# Substitutions in a nanobody against a transglycosylase SLT domain-containing protein

The target was a bacterial transglycosylase SLT domain-containing protein.

Target sequence: MTRYLLMMAMVILTPPKGSGGMPLAPKPAVIEARVWDKLAAALSFVESRNDDRAYNALSGALGRWQMKRVYVDEVNRILRLKRQKKRYRYDDRTNPVKAREMFEIYQSHHNPKKDIDRAIRLHRGLHSPKYIKEVKRKLRE

Starting nanobody, numbered sequentially: QVQLVESGGGLVQAGGSLRLSCAASGSISSTSSMGWYRQAPGKQRELVAAITGSGTIYYADSVKGRFTLSRDNAKNTVYLQMNSLKPEDTAVYYCNVDVDEDYWGQGTQVTVSS

Folding the sequences together gives this model.
């Protein structure tokens, strides 16, 4: 969401002048990256307490972000749509750098505006106000 | 096409240190991650440490606090500082650069003697 780009400094992202010694706010891309990185960390904590080997036998969710096999399948489908050679394996969910890459691919496709609320809902799926509150609380820490 | 140049492996006594480096060149403008994996005899290749394009670093639990990954973006080089080495750190260490697919170095042996 555009609001994410504005959270810390969007209101001051277009300073009146780039010269004359006026203080400059951090650029929107830097602010977005910091908040987004904190969101990924918050999701990992809420989902698994950062446990790369966490496994839910009922749902098949695996890794620190508790991704299901269908999540990996969707990432690979997105990569095919973009005509990229890269593919992820289901076991990549236990590799935090590969899982983080999958999260970025999934969110970039389904949430190109990087709206925080949408990102949380996309990750857990449907209908969990308690989950959303917990993630947002962790995001603010 | 991506080309990787690895250096810094060797034999070291337990408690010692080594520094690995991996320089990447070629078509790397969209690099997703860079880092190090290792493989001990009879085991599968496992993540040691890697940095995402945004700069977030992930470590295997077994090396946290002992190993430090850093990146020099101007040189497209990642470094792995390995301190307090243990015999169980003995493995072939592979540089990995992930762009449109995984690219791997030839591997460098690290042997930690007790």
């Amino acid at each position: 969401m555009t609001r994410y780009l504005l959270m810390m400094a969007m209101v001051i992202l277009t300073p009146p002048k780039g010269s004359g010694g006026m203080p400059l706010a951090p650029k929107p891309a830097v602010i977005e990256a910091r908040v987004w990185d904190k969101l990924a960390a918050a999701l990992s904590f809420v989902e698994s307490r950062n446990d790369d080997r966490a496994y839910n036998a009922l749902s098949g969710a695996l890794g620190r972000w508790q991704m299901k096999r269908v999540y990996v399948d969707e990432v690979n489908r997105i990569l095919r749509l973009k005509r990229q050679k890269k593919r992820y394996r289901y076991d990549d969910r236990t590799n935090p750098v590969k899982a983080r890459e999958m999260f970025e691919i999934y969110q970039s496709h389904h949430n190109p505006k990087k709206d925080i609320d949408r990102a949380i809902r996309l990750h857990r799926g449907l209908h969990s106000p308690k989950y959303i509150k917990e993630v947002k609380r962790k995001l603010r820490e | 096409q991506v080309q990787l140049v690895e250096s810094g492996g060797g034999l070291v006594q337990a408690g010692g240190s080594l520094r690995l480096s991996c320089a990447a060149s070629g078509s790397i403008s969209s690099t997703s991650s860079m880092g190090w994996y290792r493989q001990a005899p009879g085991k599968q290749r496992e993540l040691v440490a890697a940095i995402t394009g945004s700069g977030t670093i992930y470590y295997a639990d077994s090396v946290k606090g002992r190993f430090t990954l850093s990146r020099d973006n101007a040189k497209n080089t990642v470094y792995l500082q390995m301190n307090s080495l243990k015999p169980e750190d003995t493995a072939v260490y592979y540089c990995n650069v992930d762009v449109d697919e995984d690219y791997w170095g030839q591997g460098t042996q690290v042997t930690v003697s007790s």

Every structure and binding outcome here was computed rather than measured.

## Step 1: T to I at position 31, S to R at position 54

Neither binder T31 in CDR1 nor S54 in CDR2 touched the target consistently. Carrying both substitutions, the binder was predicted to attach more firmly, and it became the parent sequence.

I31 made no lasting contact. R54 lay against target W36 and formed a salt bridge with E104, despite the positive R100 and K114 nearby. Arginine was the likelier contributor, although neither substitution was tried alone.

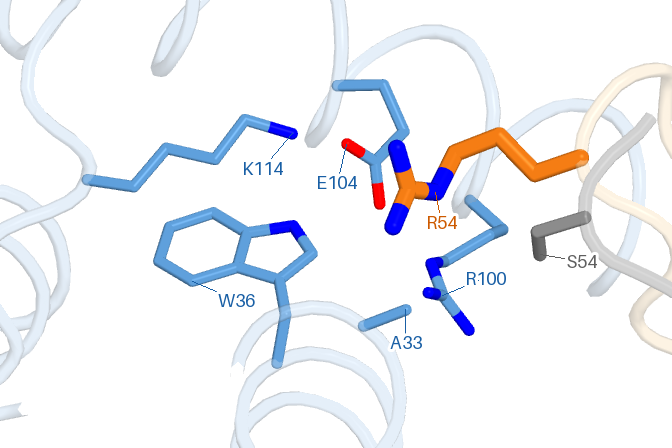
S (gray) to R (orange) at position 54, with target A33, W36, R100, E104 and K114 in blue. The close-ups each come from a single predicted structure, whose polar contacts are dashed; the text follows the consensus of the predictions, so the two can differ.

## Step 2: Y to F at position 58

Binder Y58 in CDR2 nestled among target R64, W65, P96, V97 and R100, hydrogen bonding to R100. Against the parent sequence, phenylalanine likely lost on predicted binding.

The ring kept its neighbours, but the hydrogen bond went with the hydroxyl, a plausible cause. Binder T56 also released target D37, while R54 gained bonds to D37 and the A33 backbone.

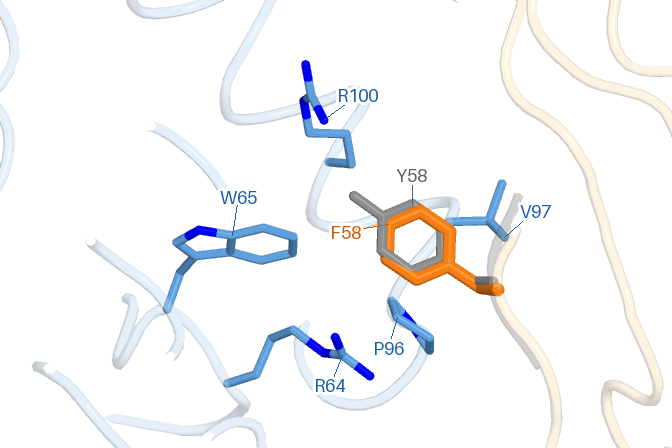
Y to F at position 58, with target R64, W65, P96, V97 and R100.

## Step 3: Y to W at position 58, D to Q at position 100

Binder Y58 occupied the site around target P96, whereas D100 in CDR3 only grazed target K85 and K86. The computed binding call was a large loss.

No reliable bound arrangement emerged. Tryptophan may have been too bulky, but its effect could not be separated from the glutamine's.

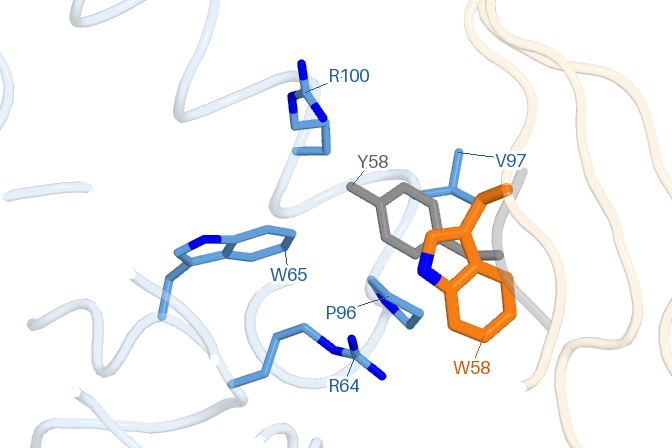
Y to W at position 58, with target R64, W65, P96, V97 and R100.

## Step 4: S to T at position 33

Binder S33 in CDR1 hydrogen bonded to target E101. The predicted verdict on the threonine variant was a greatly impaired binder.

T33 touched target V97 and E101 without that bond, and binder R54 and T56 lost their links to target E104 and D37. The extra methyl group may have crowded a tight site and displaced CDR2.

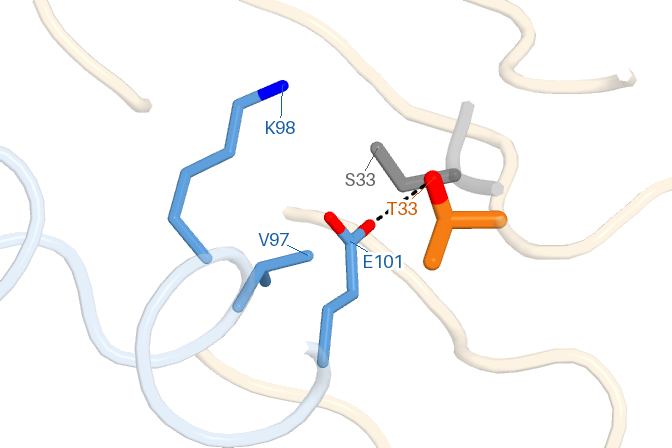
S to T at position 33, with target V97, K98 and E101.

## Step 5: Y to H at position 58

Binder Y58 offered a broad ring and a hydroxyl bonded to target R100. The binder with histidine was modelled as a far weaker hit than the parent sequence.

H58 touched only target V97, and target D37 switched partners from binder T56 to R54. The smaller, more polar ring probably filled the site poorly.

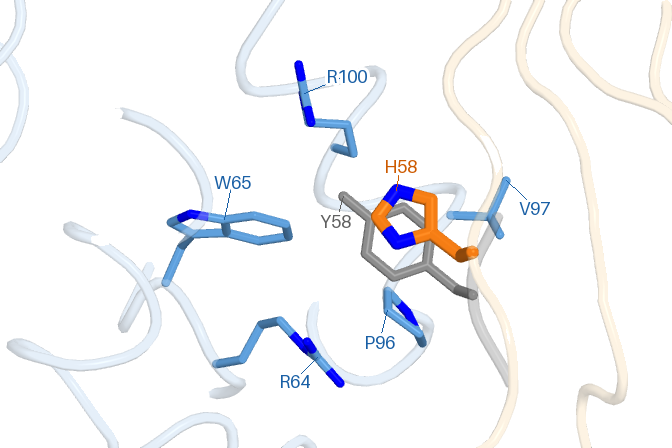
Y to H at position 58, with target R64, W65, P96, V97 and R100.

## Step 6: S to D at position 33

Binder S33 provided a small, neutral hydrogen-bond partner for target E101. Carrying aspartate, the binder was expected to attach much less firmly.

Its placement was uncertain. Repulsion from E101 was plausible, though the result with neutral threonine suggested that size mattered too.

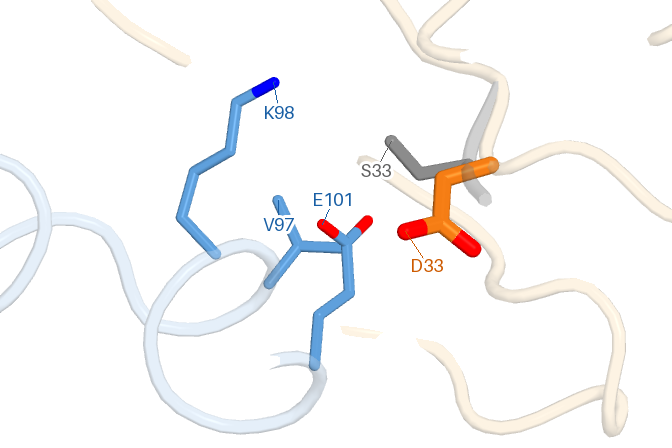
S to D at position 33, overlaid on the parent's pose, with target V97, K98 and E101.

## Step 7: A to S at position 50, T to S at position 52

In CDR2, binder A50 rested against target V97, and T52 against R100. Compared with the parent sequence, the paired serines likely lost heavily on predicted binding.

The complex could not be modelled with confidence. Placing a hydroxyl beside hydrophobic V97 and removing threonine's methyl could each have spoiled nonpolar packing.

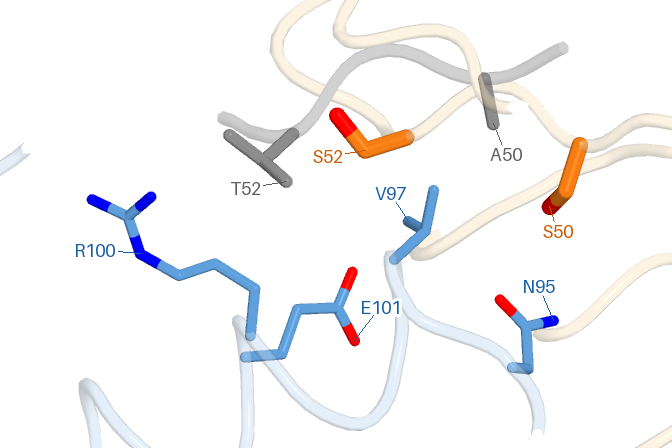
A to S at position 50 and T to S at position 52, with target N95, V97, R100 and E101.

## Step 8: Y to P at position 58, D to S at position 98

Binder Y58 covered the patch around target P96, while D98 in CDR3 formed salt bridges with target K86 and K98. The predicted binding call was a large loss.

No dependable structure resulted. The substitutions removed both an aromatic ring and a complementary charge, and either could have been responsible.

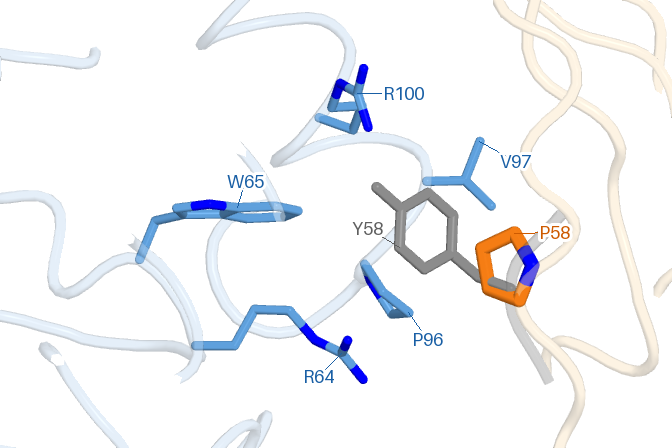
Y to P at position 58, with target R64, W65, P96, V97 and R100.

## Step 9: T to W at position 56

Binder T56 in CDR2 hydrogen bonded to target D37. The computed verdict on the tryptophan variant was an improved binder, which became the parent sequence, retaining I31 and R54.

W56 gave up that bond and lay against target V97 and R100. Binder L47 also reached V97, while Y58 left target R64 and W65. Covering the valine and the arginine's long side chain with a large ring probably outweighed the lost contacts.

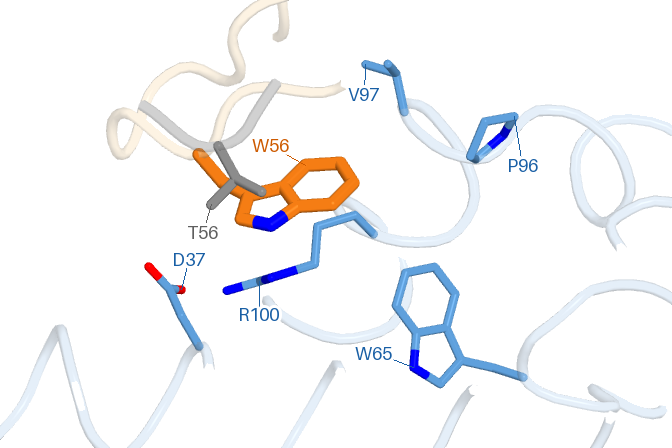
T to W at position 56, with target D37, W65, P96, V97 and R100.

## Step 10: S to D at position 32

Binder S32 in CDR1 only brushed target K86, Y88 and E101. The binder with aspartate was a weaker predicted hit than the new parent sequence.

D32 formed a salt bridge with K86 but also approached the negative E101. Repulsion and the cost of stripping water from a carboxylate may have exceeded the bridge's benefit.

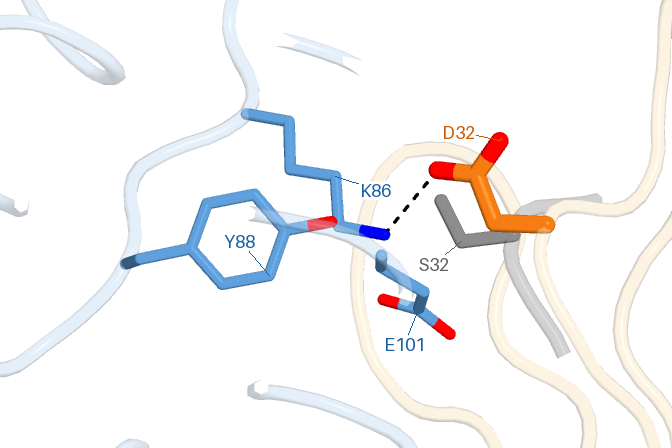
S to D at position 32, with target K86, Y88 and E101.

## Step 11: S to I at position 32, Y to P at position 58

Binder S32 made only glancing contact, and Y58 now rested on target P96 and V97. Carrying both substitutions, the binder was predicted to attach far less firmly.

No trustworthy pose was found. Proline, shared with step 8, may have distorted the backbone besides removing the aromatic ring, but isoleucine could also have contributed.

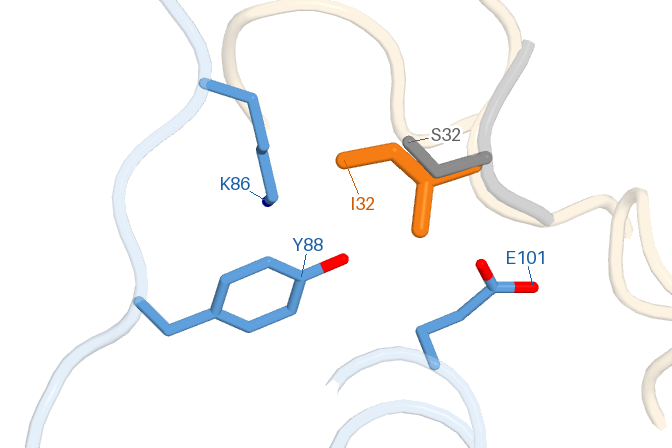
S to I at position 32, overlaid on the parent's pose, with target K86, Y88 and E101.

## Step 12: W to F at position 56, D to Y at position 98

Binder W56 covered target V97 and R100, and D98 paired with target K86 and K98. Against the parent sequence, this combination likely lost by a wide margin on modelled binding.

F56 kept only R100. Y98 touched target K86, Y88 and K98 and hydrogen bonded to the R87 backbone, while binder S32 bonded to K86. These additions apparently could not offset the lost salt bridges, the reduced cover of V97, or both.

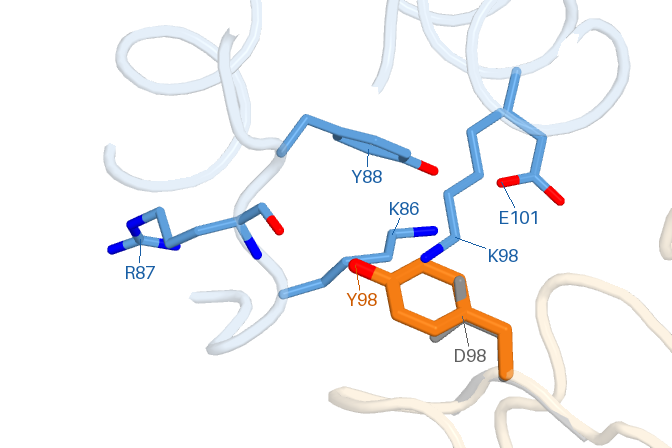
D to Y at position 98, with target K86, R87, Y88, K98 and E101.

## Step 13: S to H at position 32

Binder S32 scarcely reached target K86, Y88 and E101. The computed binding call for histidine was essentially no change, so the parent sequence stayed.

H32 leaned on K86 and E101, and binder T52 gained contact with target R100, but Y58 left V97. These shifts may have cancelled out.

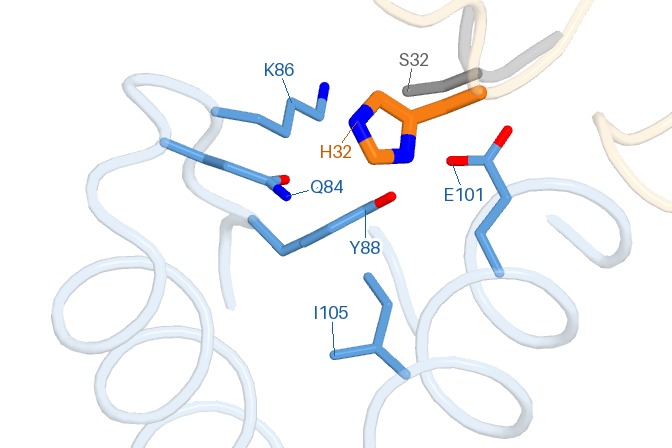
S to H at position 32, with target Q84, K86, Y88, E101 and I105.

## Step 14: S to D at position 33, D to F at position 102

In this parent sequence, binder S33 merely skimmed target V97, while D102 in CDR3 formed a salt bridge with target K98. The predicted verdict was a severely impaired binder.

Its bound position remained unresolved. Aspartate at position 33 had already fared badly alone in the earlier parent, so the cost of phenylalanine could not be judged.

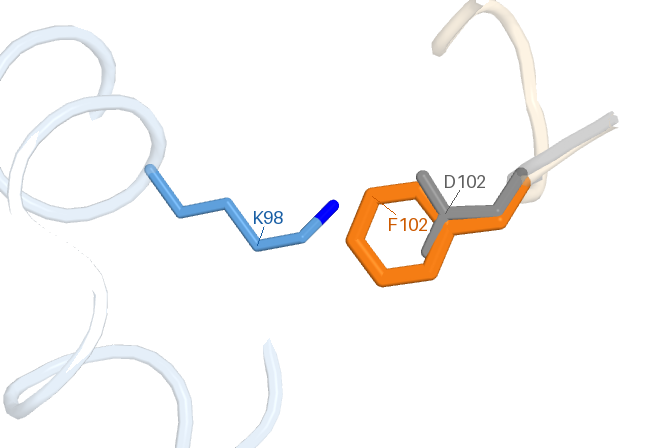
D to F at position 102, overlaid on the parent's pose, with target K98.

## Step 15: A to V at position 50, D to Y at position 102

Binder A50 touched target V97, and D102 balanced the charge of target K98. The binder with valine and tyrosine was modelled as a much weaker hit than the parent sequence.

V50 still met V97. Y102 lay along K98 and hydrogen bonded to target N95, but the salt bridge was gone. That loss, crowding by valine, or both could explain the result.

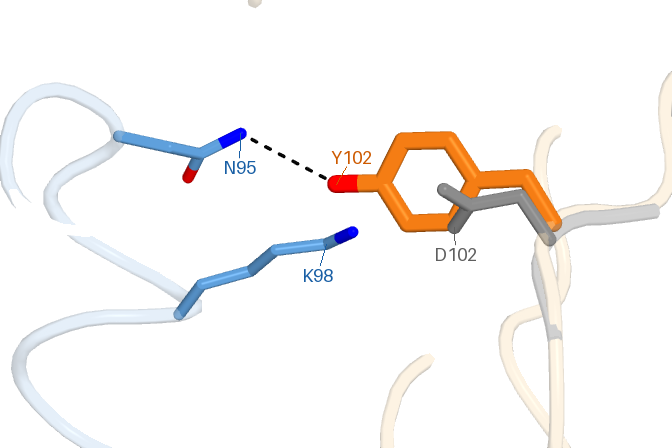
D to Y at position 102, with target N95 and K98.

## The final design and what the predictions favored

The best design came from step 9 and was predicted to bind far better than the start. It carried T to I at position 31, S to R at position 54 and T to W at position 56.

Final sequence: QVQLVESGGGLVQAGGSLRLSCAASGSISSISSMGWYRQAPGKQRELVAAITGRGWIYYADSVKGRFTLSRDNAKNTVYLQMNSLKPEDTAVYYCNVDVDEDYWGQGTQVTVSS

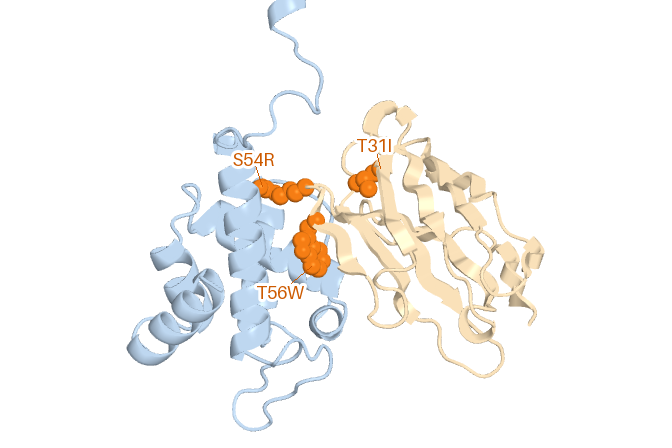
The final complex, with the target pale blue, the binder pale orange and the substituted side chains as orange spheres.

The predictions favored nonpolar cover of the target helix bearing P96, V97 and R100, supplied by binder L47, a small A50, a large aromatic W56 and Y58. Tyrosine was preferred at position 58 over both phenylalanine and histidine.

Around that patch, binder Y37 hydrogen bonded to target N95, T52 and the G53 backbone met target E101, and a long, positive R54 lay against target E104. Acidic binder D98 paired with target K86 and K98, and D102 with K98. Both charges appeared worth keeping, although each was replaced only alongside another substitution.

The predictions argued against enlarging or charging binder S33, placing an acid at position 32 near target E101, and putting serines at both positions 50 and 52. They also suggested caution in trading salt bridges for aromatic contacts.